# Mutating a minibinder against a LON peptidase substrate-binding domain

The target is the LON peptidase substrate-binding domain-containing protein from Rhodococcus sp. D2-41.

Target sequence: MSFPLPVPADPLPMFPLERTALPDEGLTLNVFEPRFHALVQDCLDAWSERPRFGVVLIERGSEVGGGEVRTDIGTIVEICSTRKHSCGRLTLDAVVCERIRVRSWLDDDPYPRALVEGWPDQPTGGVSPEDLMTLEFKLRLLDDRMDELAFKRSTSAPIMPTTVDLWGEPGAKLLQLARELPMGDSDRQRVLSAPGAAERVRVLCEILDSGIEQLEFWLSVP

Starting binder sequence: MDIYDKAIKVLSEIFAGADDPLGVDFEEAVEYFEENGLFEELGVDKKILNNAYLRYLVFYMPPQ

Co-folded model of the target and the binder:
């Protein structure tokens, strides 16, 4: 049980990543660039009890060297611990918190910075029993097809959920589902970016349909 | 998670460089990893690679 963390009013330090960070995930980062060392130090100096920065997925480019193209929906992360190594490398552990939307990017100084706002789920429409049944059917179908392909390839399938409990907060539960599915970062970003539960279930069903189509293709290959 | 991501990045390079991506089977991926010392370099074993290979085929490889 936790309360949402406040979203800072001032420019937020930002760490663009090649990974989509979903709420409630743990995050471990290895930091070697001087600009991101400065980011971590500034976060620790400013709010020693709740050091935070924002993360967004890099759509094009790399975490190293700058010049990347970035998504505008991301999350706040809170630093839990840091370790400095003799080689100059810094390792940090963080927890992913609430969603944010980037309103505008500032010039790097020396790390990326942005004006952000909290981006809570929209209070429009819930998930109907029919949508939940469809979602669970597609989960079971994907799991069955993945087991078939794993058997054909003499290995084991990734573990994935086949039922979904949407009690309480359906939007958050659908983000939890996305954390537990073996999907890639682009698909995880689509789920993260959905404005609320109704759109999020639709996006998840689209992702599952695509995975099922790919599985059926590979199962047809001799 | 980081270990699967590393394997998936190499898999994407293998598939991108292949004349026939449908012909890239798991044993070819294993041979590539062995020939380039990637199991040791990435800290990946064959079971992790096989799981990454399945994830790649289903969720990372472009549909076609």
């Amino acid at each position: 049980m936790s309360f949402p963390l406040p979203v800072p009013a001032d420019p937020l330090p930002m760490f663009p990543l090649e990974r989509t960070a979903l709420p409630d995930e743990g995050l471990t980062l290895n930091v070697f660039e001087p600009r991101f060392h400065a980011l971590v130090q500034d976060c620790l100096d400013a709010w020693s009890e709740r050091p935070r920065f924002g993360v967004v997925l890099i759509e094009r480019g790399s975490e190293v060297g700058g010049g990347e193209v970035r998504t505008d929906i991301g999350t706040i992360v809170e630093i839990c611990s840091t370790r400095k190594h003799s080689c100059g490398r810094l390792t940090l552990d963080a927890v992913v918190c609430e969603r944010i939307r980037v309103r505008s990017w500032l010039d790097d100084d020396p790390y990326p910075r942005a004006l952000v706002e909290g981006w809570p789920d929209q209070p429009t429409g819930g998930v109907s029993p029919e949508d939940l049944m469809t979602l669970e059917f597609k989960l079971r179908l994907l799991d069955d097809r993945m087991d078939e392909l794993a058997f054909k390839r003499s290995t084991s399938a990734p573990i994935m959920p086949t039922t979904v409990d949407l009690w309480g907060e359906p939007g958050a539960k659908l983000l939890q589902l996305a954390r537990e599915l073996p999907m890639g970062d682009s698909d995880r970003q689509r789920v993260l970016s959905a404005p609320g539960a109704a759109e999020r279930v639709r996006v998840l069903c689209e992702i599952l349909d695509s995975g099922i189509e790919q599985l059926e293709f590979w199962l047809s290959v001799p | 998670m980081d270990i699967y991501d590393k394997a998936i990045k190499v898999l994407s390079e293998i598939f991108a460089g292949a004349d026939d991506p449908l012909g890239v089977d798991f044993e070819e991926a294993v041979e590539y990893f062995e020939e380039n010392g990637l199991f040791e370099e990435l800290g990946v074993d064959k079971k992790i690679l096989n799981n990454a290979y399945l994830r790649y085929l289903v969720f990372y490889m472009p549909p076609q």

All structures and outcomes here come from computation, and none has been measured in an experiment.

## Along the binder's fourth helix

What is the net effect on binding when the starting design takes the mutation L54W, in helix 4?

Prediction: A net loss. Binder L54 rests against target L149, A150 and T155, whereas the tryptophan design cannot be placed reliably on the target. A likely reason is that a space suited to leucine cannot take a large, rigid double ring.

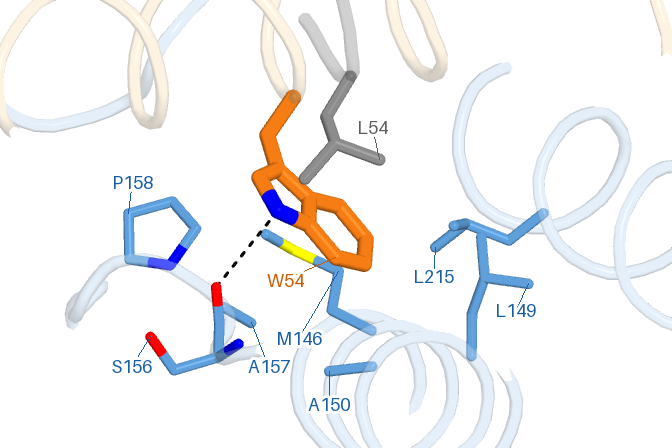
Binder mutation L54W, with the old side chain in gray, the new one in orange, and target residues including L149, A150 and P158 in blue. These views use one predicted model apiece and draw its polar contacts as dashes; the description keeps to bonds found in a majority of the models.

Assuming a design with D5I in helix 1 and L57F in helix 4 is built, would it beat the starting design at binding the target?

Prediction: Probably not; it would fall far short. Binder D5 only grazes target R19, while binder L57 lies against target W218 and makes backbone hydrogen bonds with target Q214 and W218. The mutant has no dependable bound structure. Phenylalanine may fit poorly beside the tryptophan, but the loss of a charge at position 5 could also contribute.

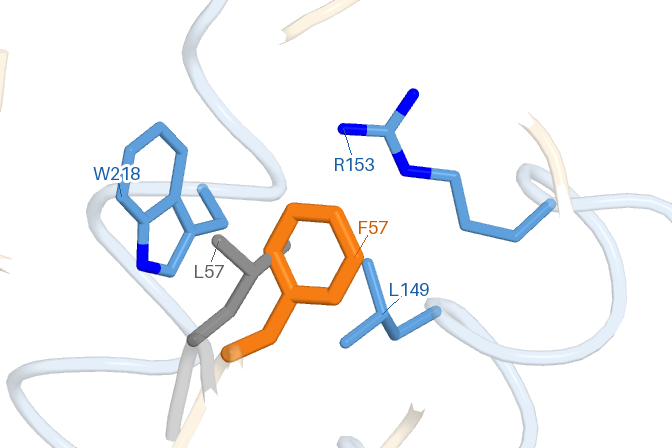
Binder mutation L57F beside target L149, R153 and W218.

Does a binder carrying N50Y in helix 4 and P62T in the tail hold the target more tightly than the starting design?

Prediction: No; binding is much weaker. Binder N50 sits against target T155 and hydrogen bonds to it, and binder P62 just brushes target Q214. No convincing complex emerges after the change. Tyrosine plausibly overshoots a short polar contact, although its effect cannot be separated from that of losing the proline.

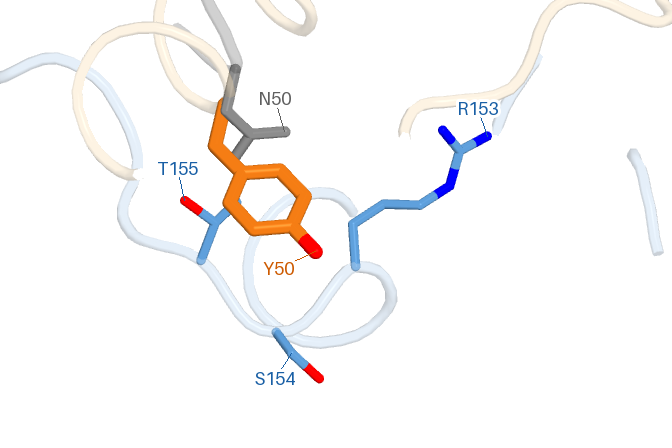
Binder mutation N50Y near target R153, S154 and T155.

Is L57Q, together with M61E in the tail, harmful or helpful to the complex?

Prediction: Very harmful. Binder L57 and M61 both cover target W218, and the modelled binding position becomes uncertain once they are replaced. Polar glutamine and charged glutamate are presumably poor partners for the face of an indole ring, since burying them costs favorable interactions with water.

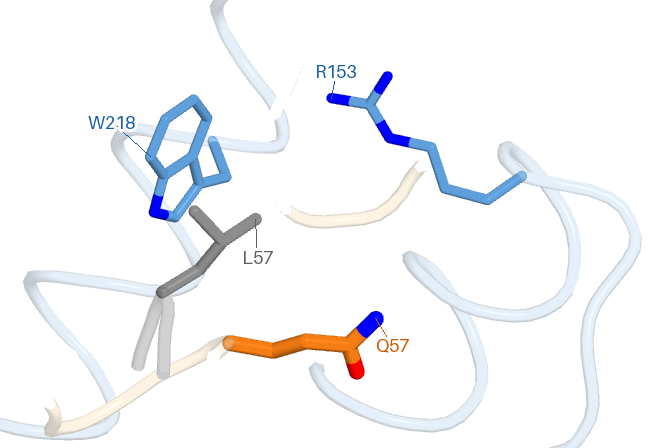
Binder mutation L57Q with target R153 and W218.

What is the net effect on binding of pairing Y53F with L57F in helix 4?

Prediction: A large net loss. Binder Y53 hydrogen bonds to target R153, and phenylalanine lacks the hydroxyl for such a bond. L57F again changes a partner of target W218, and again no trustworthy complex results. Two such outcomes cast suspicion on L57F, though neither isolates it.

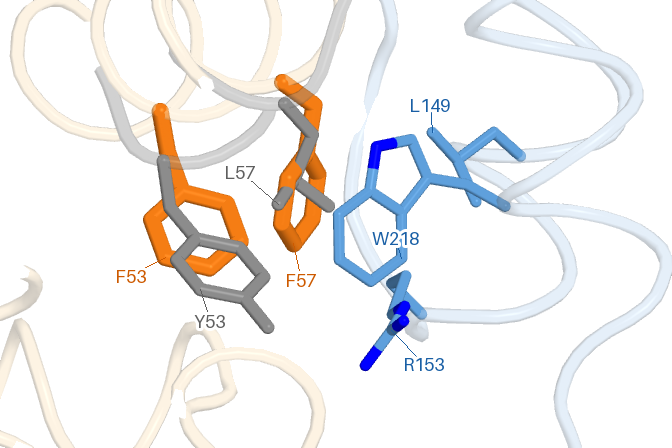
Binder mutations Y53F and L57F alongside target L149, R153 and W218.

## Around the rim of the interface

The starting design is still the best design so far. Would a version with Y60H, at the end of helix 4, beat it?

Prediction: Probably not; they would be even. Binder Y60 lies over target G184, while histidine only skims target P182, M183 and G184. The lighter contact costs little, which suggests that the tyrosine's packing contributes modestly in this design. Y60 stays.

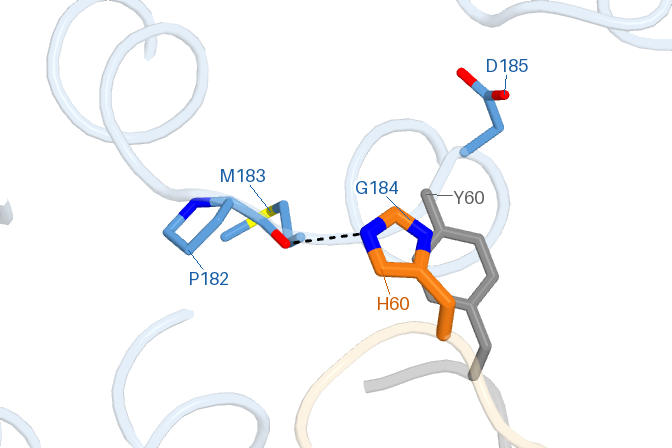
Binder mutation Y60H near target P182, M183, G184 and D185.

With L22M in a loop and L57A in helix 4, does the binder grip the target more tightly than the best design so far?

Prediction: No; binding is weaker. Binder L22 meets target F217 and W218, the latter shared with binder L57. The mutant's placement is too uncertain to reveal new contacts. Alanine probably leaves part of the tryptophan uncovered, but methionine may share the blame.

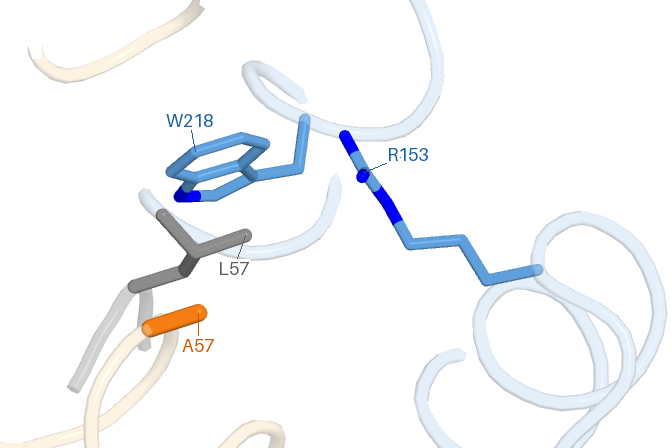
Binder mutation L57A next to target R153 and W218.

Is N51D, in helix 4, harmful or helpful to the complex?

Prediction: Neither; roughly neutral. Binder N51 has only glancing contact with target S156, A157 and P158, and aspartate keeps a light touch on P158. A similarly sized side chain seems easy to accommodate here, even with a negative charge. This design is not carried forward.

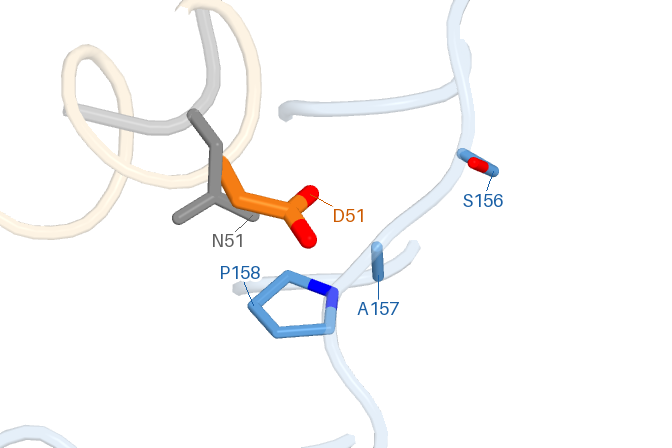
Binder mutation N51D beside target S156, A157 and P158.

What is the net effect on binding when the best design so far takes L22F alone?

Prediction: No net effect. Phenylalanine leans on target F217 and W218 just as leucine does. This aromatic patch appears to accept either hydrophobic side chain without rewarding an extra ring, and the binder keeps L22.

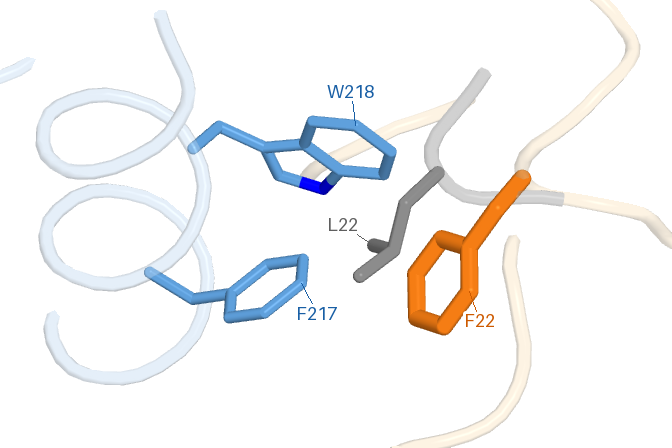
Binder mutation L22F with target F217 and W218.

Assuming Y4T in helix 1 is combined with N51D, would the result beat the best design so far?

Prediction: Most likely, yes. Binder position 4 has no consistent target contact as either residue, and binder D51 only brushes target P158. The gains appear elsewhere: binder N50 hydrogen bonds to the backbone of target S156, binder L54 reaches target P158, and binder F59 meets target G211.

Because N51D alone is neutral, Y4T seems to matter, either by itself or in combination. The contacts at the mutated positions do not explain why, though helix 4 may settle a little differently. Both mutations are carried forward.

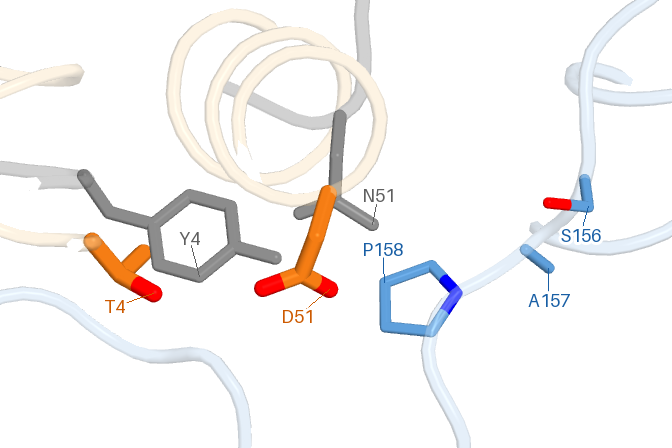
Binder mutations N51D and Y4T, shown with target S156, A157 and P158.

Does adding M61F to the tail of this Y4T, N51D design make it bind more tightly?

Prediction: Yes, it binds more tightly. Like methionine, binder F61 makes a backbone hydrogen bond with target Q214 and rests on target W218. Elsewhere, binder N50 loses its packing against target T155. With no new partner to explain the gain, one inference is that a rigid aromatic ring suits the tryptophan better than a flexible chain does. M61F joins the best design so far.

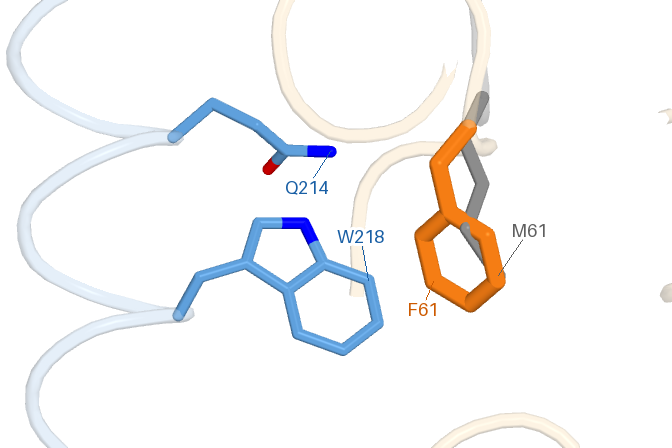
Binder mutation M61F beside target Q214 and W218.

## The target-facing side of helix 4

Is L54Y harmful or helpful to the design that now carries Y4T, N51D and M61F?

Prediction: Harmful. Binder L54 nestles among target L149, A150, T155, A157 and P158. Tyrosine keeps much of that packing, reaches target M146 and hydrogen bonds to target T155, but binder N50 loses its hydrogen bonds to target T155 and S156. As with L54W, a bulky ring seems to fit badly, here gaining a bond at a neighbor's expense.

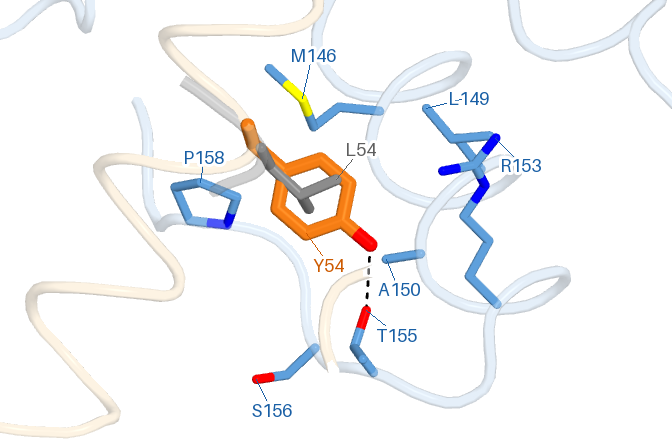
Binder mutation L54Y among target residues including M146, L149, T155 and S156.

What is the net effect on binding when N50Y and L57W enter the best design so far?

Prediction: A large net loss. Binder N50 hydrogen bonds to target T155 and S156, and binder L57 sits on target W218. With large aromatics at both positions, no reliable binding arrangement is found. Either could be responsible, since earlier paired mutations involving each position also fare badly.

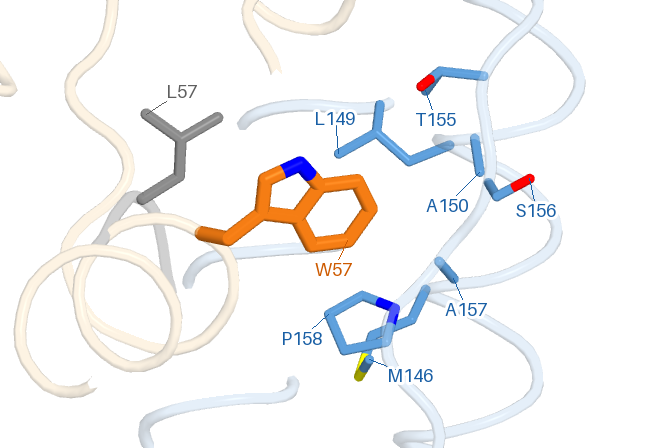
Binder mutation L57W, drawn with target residues including M146, L149, T155 and P158.

If built, would a design with L22V in the loop and F59L in helix 4 outdo the best design so far?

Prediction: Probably not; it would trail by a wide margin. Binder F59 contacts target L142, P182 and M183, and leucine no longer reaches L142. Binder V22 keeps target W218, trades target F217 for V221 and gains a backbone hydrogen bond with target R153.

Other links disappear too: binder N50 to target S156, binder L54 to target P158, and binder R55 to target P182. Shrinking both hydrophobic side chains may let the binder shift, though neither mutation can be singled out.

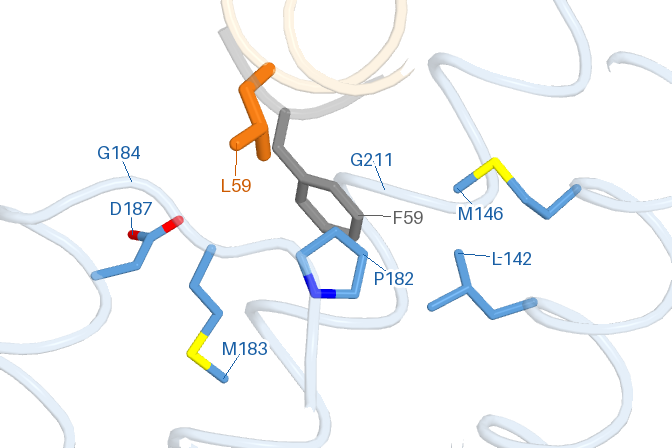
Binder mutation F59L near target residues including L142, P182 and M183.

Does a binder with Y60W and P62A hold the target more tightly than the best design so far?

Prediction: No; binding is far weaker. Binder W60 lies on target G184 as tyrosine does, while binder A62 gives up proline's faint contact with target Q214. Binder N50 regains packing on target T155, but binder Q64 leaves target F217. These small changes do not readily explain so large a loss. Removing proline may loosen the tail, or tryptophan may be awkwardly large.

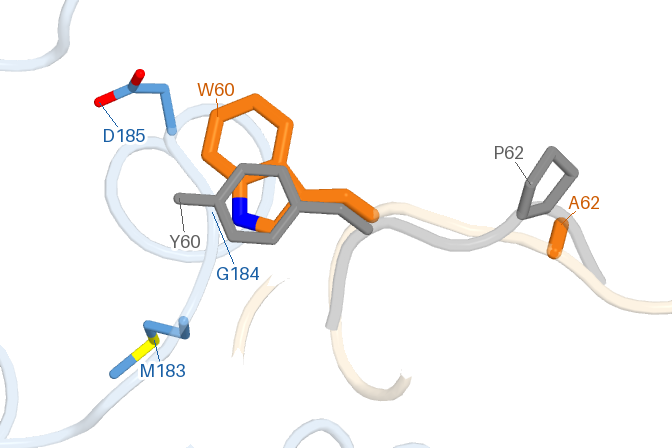
Binder mutations Y60W and P62A with target M183, G184 and D185.

Is R55W, in the middle of helix 4, harmful or helpful to the best design so far?

Prediction: Helpful. Binder R55 packs only against target P182, whereas tryptophan spreads across target L142, M146, P158, M160, L181 and P182. This nonpolar pocket plausibly suits a broad indole ring better than a charged arginine.

Binder Y60 also gains hydrogen bonds to the backbone of target P182 and M183, and binder N50 packs against target T155 again. These gains apparently outweigh the loss of binder L54's contact with target A150 and of binder L57's backbone hydrogen bond with target Q214. R55W is carried forward.

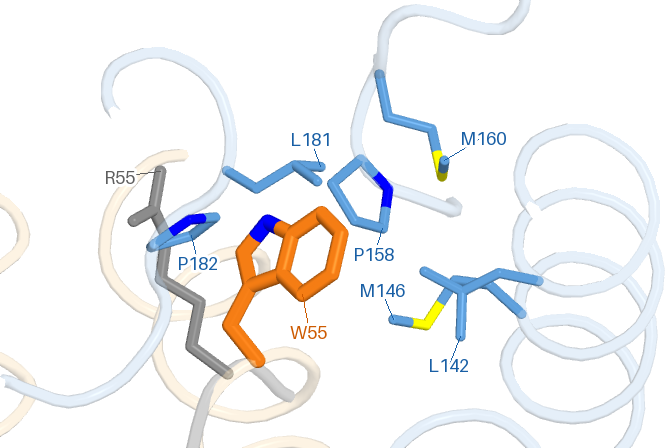
Binder mutation R55W among target L142, M146, P158, M160, L181 and P182.

What is the net effect on binding of adding L54M to the design that now includes R55W?

Prediction: No net effect. Binder L54 contacts target M146, L149 and P158, and methionine adds target A150 and T155. Binder F59 picks up target I207, while binder N50 loses its packing on target T155. Flexible methionine seems to fit where rigid rings do not, but touching more residues brings no clear advantage. L54 stays.

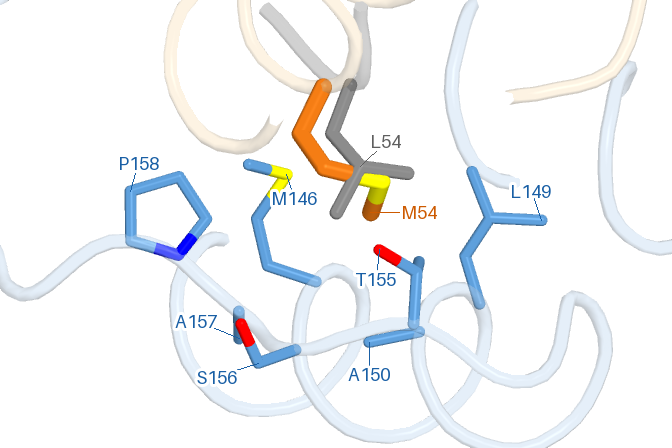
Binder mutation L54M with target residues including M146, L149, A150, T155 and P158.

## The interface as a whole

The best design overall carries Y4T, N51D, R55W and M61F. It is predicted to bind far better than the starting design, and its interface is modelled with confidence.

Final binder sequence: MDITDKAIKVLSEIFAGADDPLGVDFEEAVEYFEENGLFEELGVDKKILNDAYLWYLVFYFPPQ

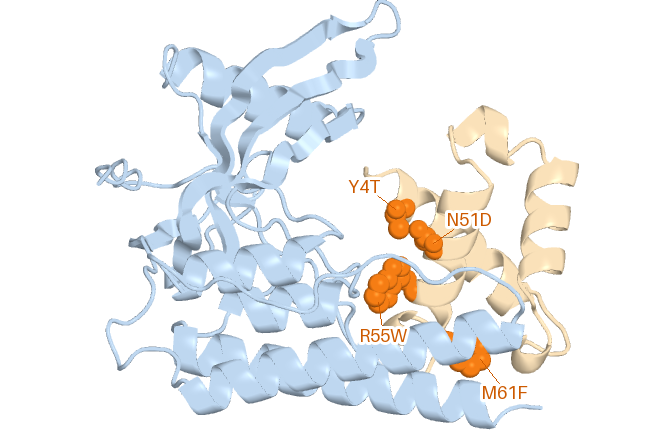
The whole final complex, with the target in pale blue, the binder in pale orange and the side chains that differ from the start as orange spheres.

The predictions favor a binder whose helix 4 presents a hydrophobic face with well-matched side chains. Position 55 benefits from tryptophan, which enters the target pocket lined by L142, M146, M160 and L181. Position 54 prefers leucine or methionine to tyrosine or tryptophan. Binder V58, never varied, contacts target M146, G211 and L215, and binder F59 covers target P182 and M183.

Target W218 anchors a second hydrophobic cluster. Here the favored binder residues are leucine at 57, phenylalanine at 61, and leucine or phenylalanine at 22. Polar contacts border these patches: binder N50 bonds to target T155 and S156, binder Y53 to target R153, and binder Y60 to the target backbone at P182 and M183, while binder D5 forms a salt bridge with target R19. Binder T4 with D51 is also favored, apparently through an indirect effect.

The predictions argue against large rings at binder position 54. With less certainty, because these mutations come only in pairs, they also discourage replacing L57, putting tyrosine at 50, making the partners of target W218 polar, shrinking positions 22 and 59 together, and combining Y60W with P62A.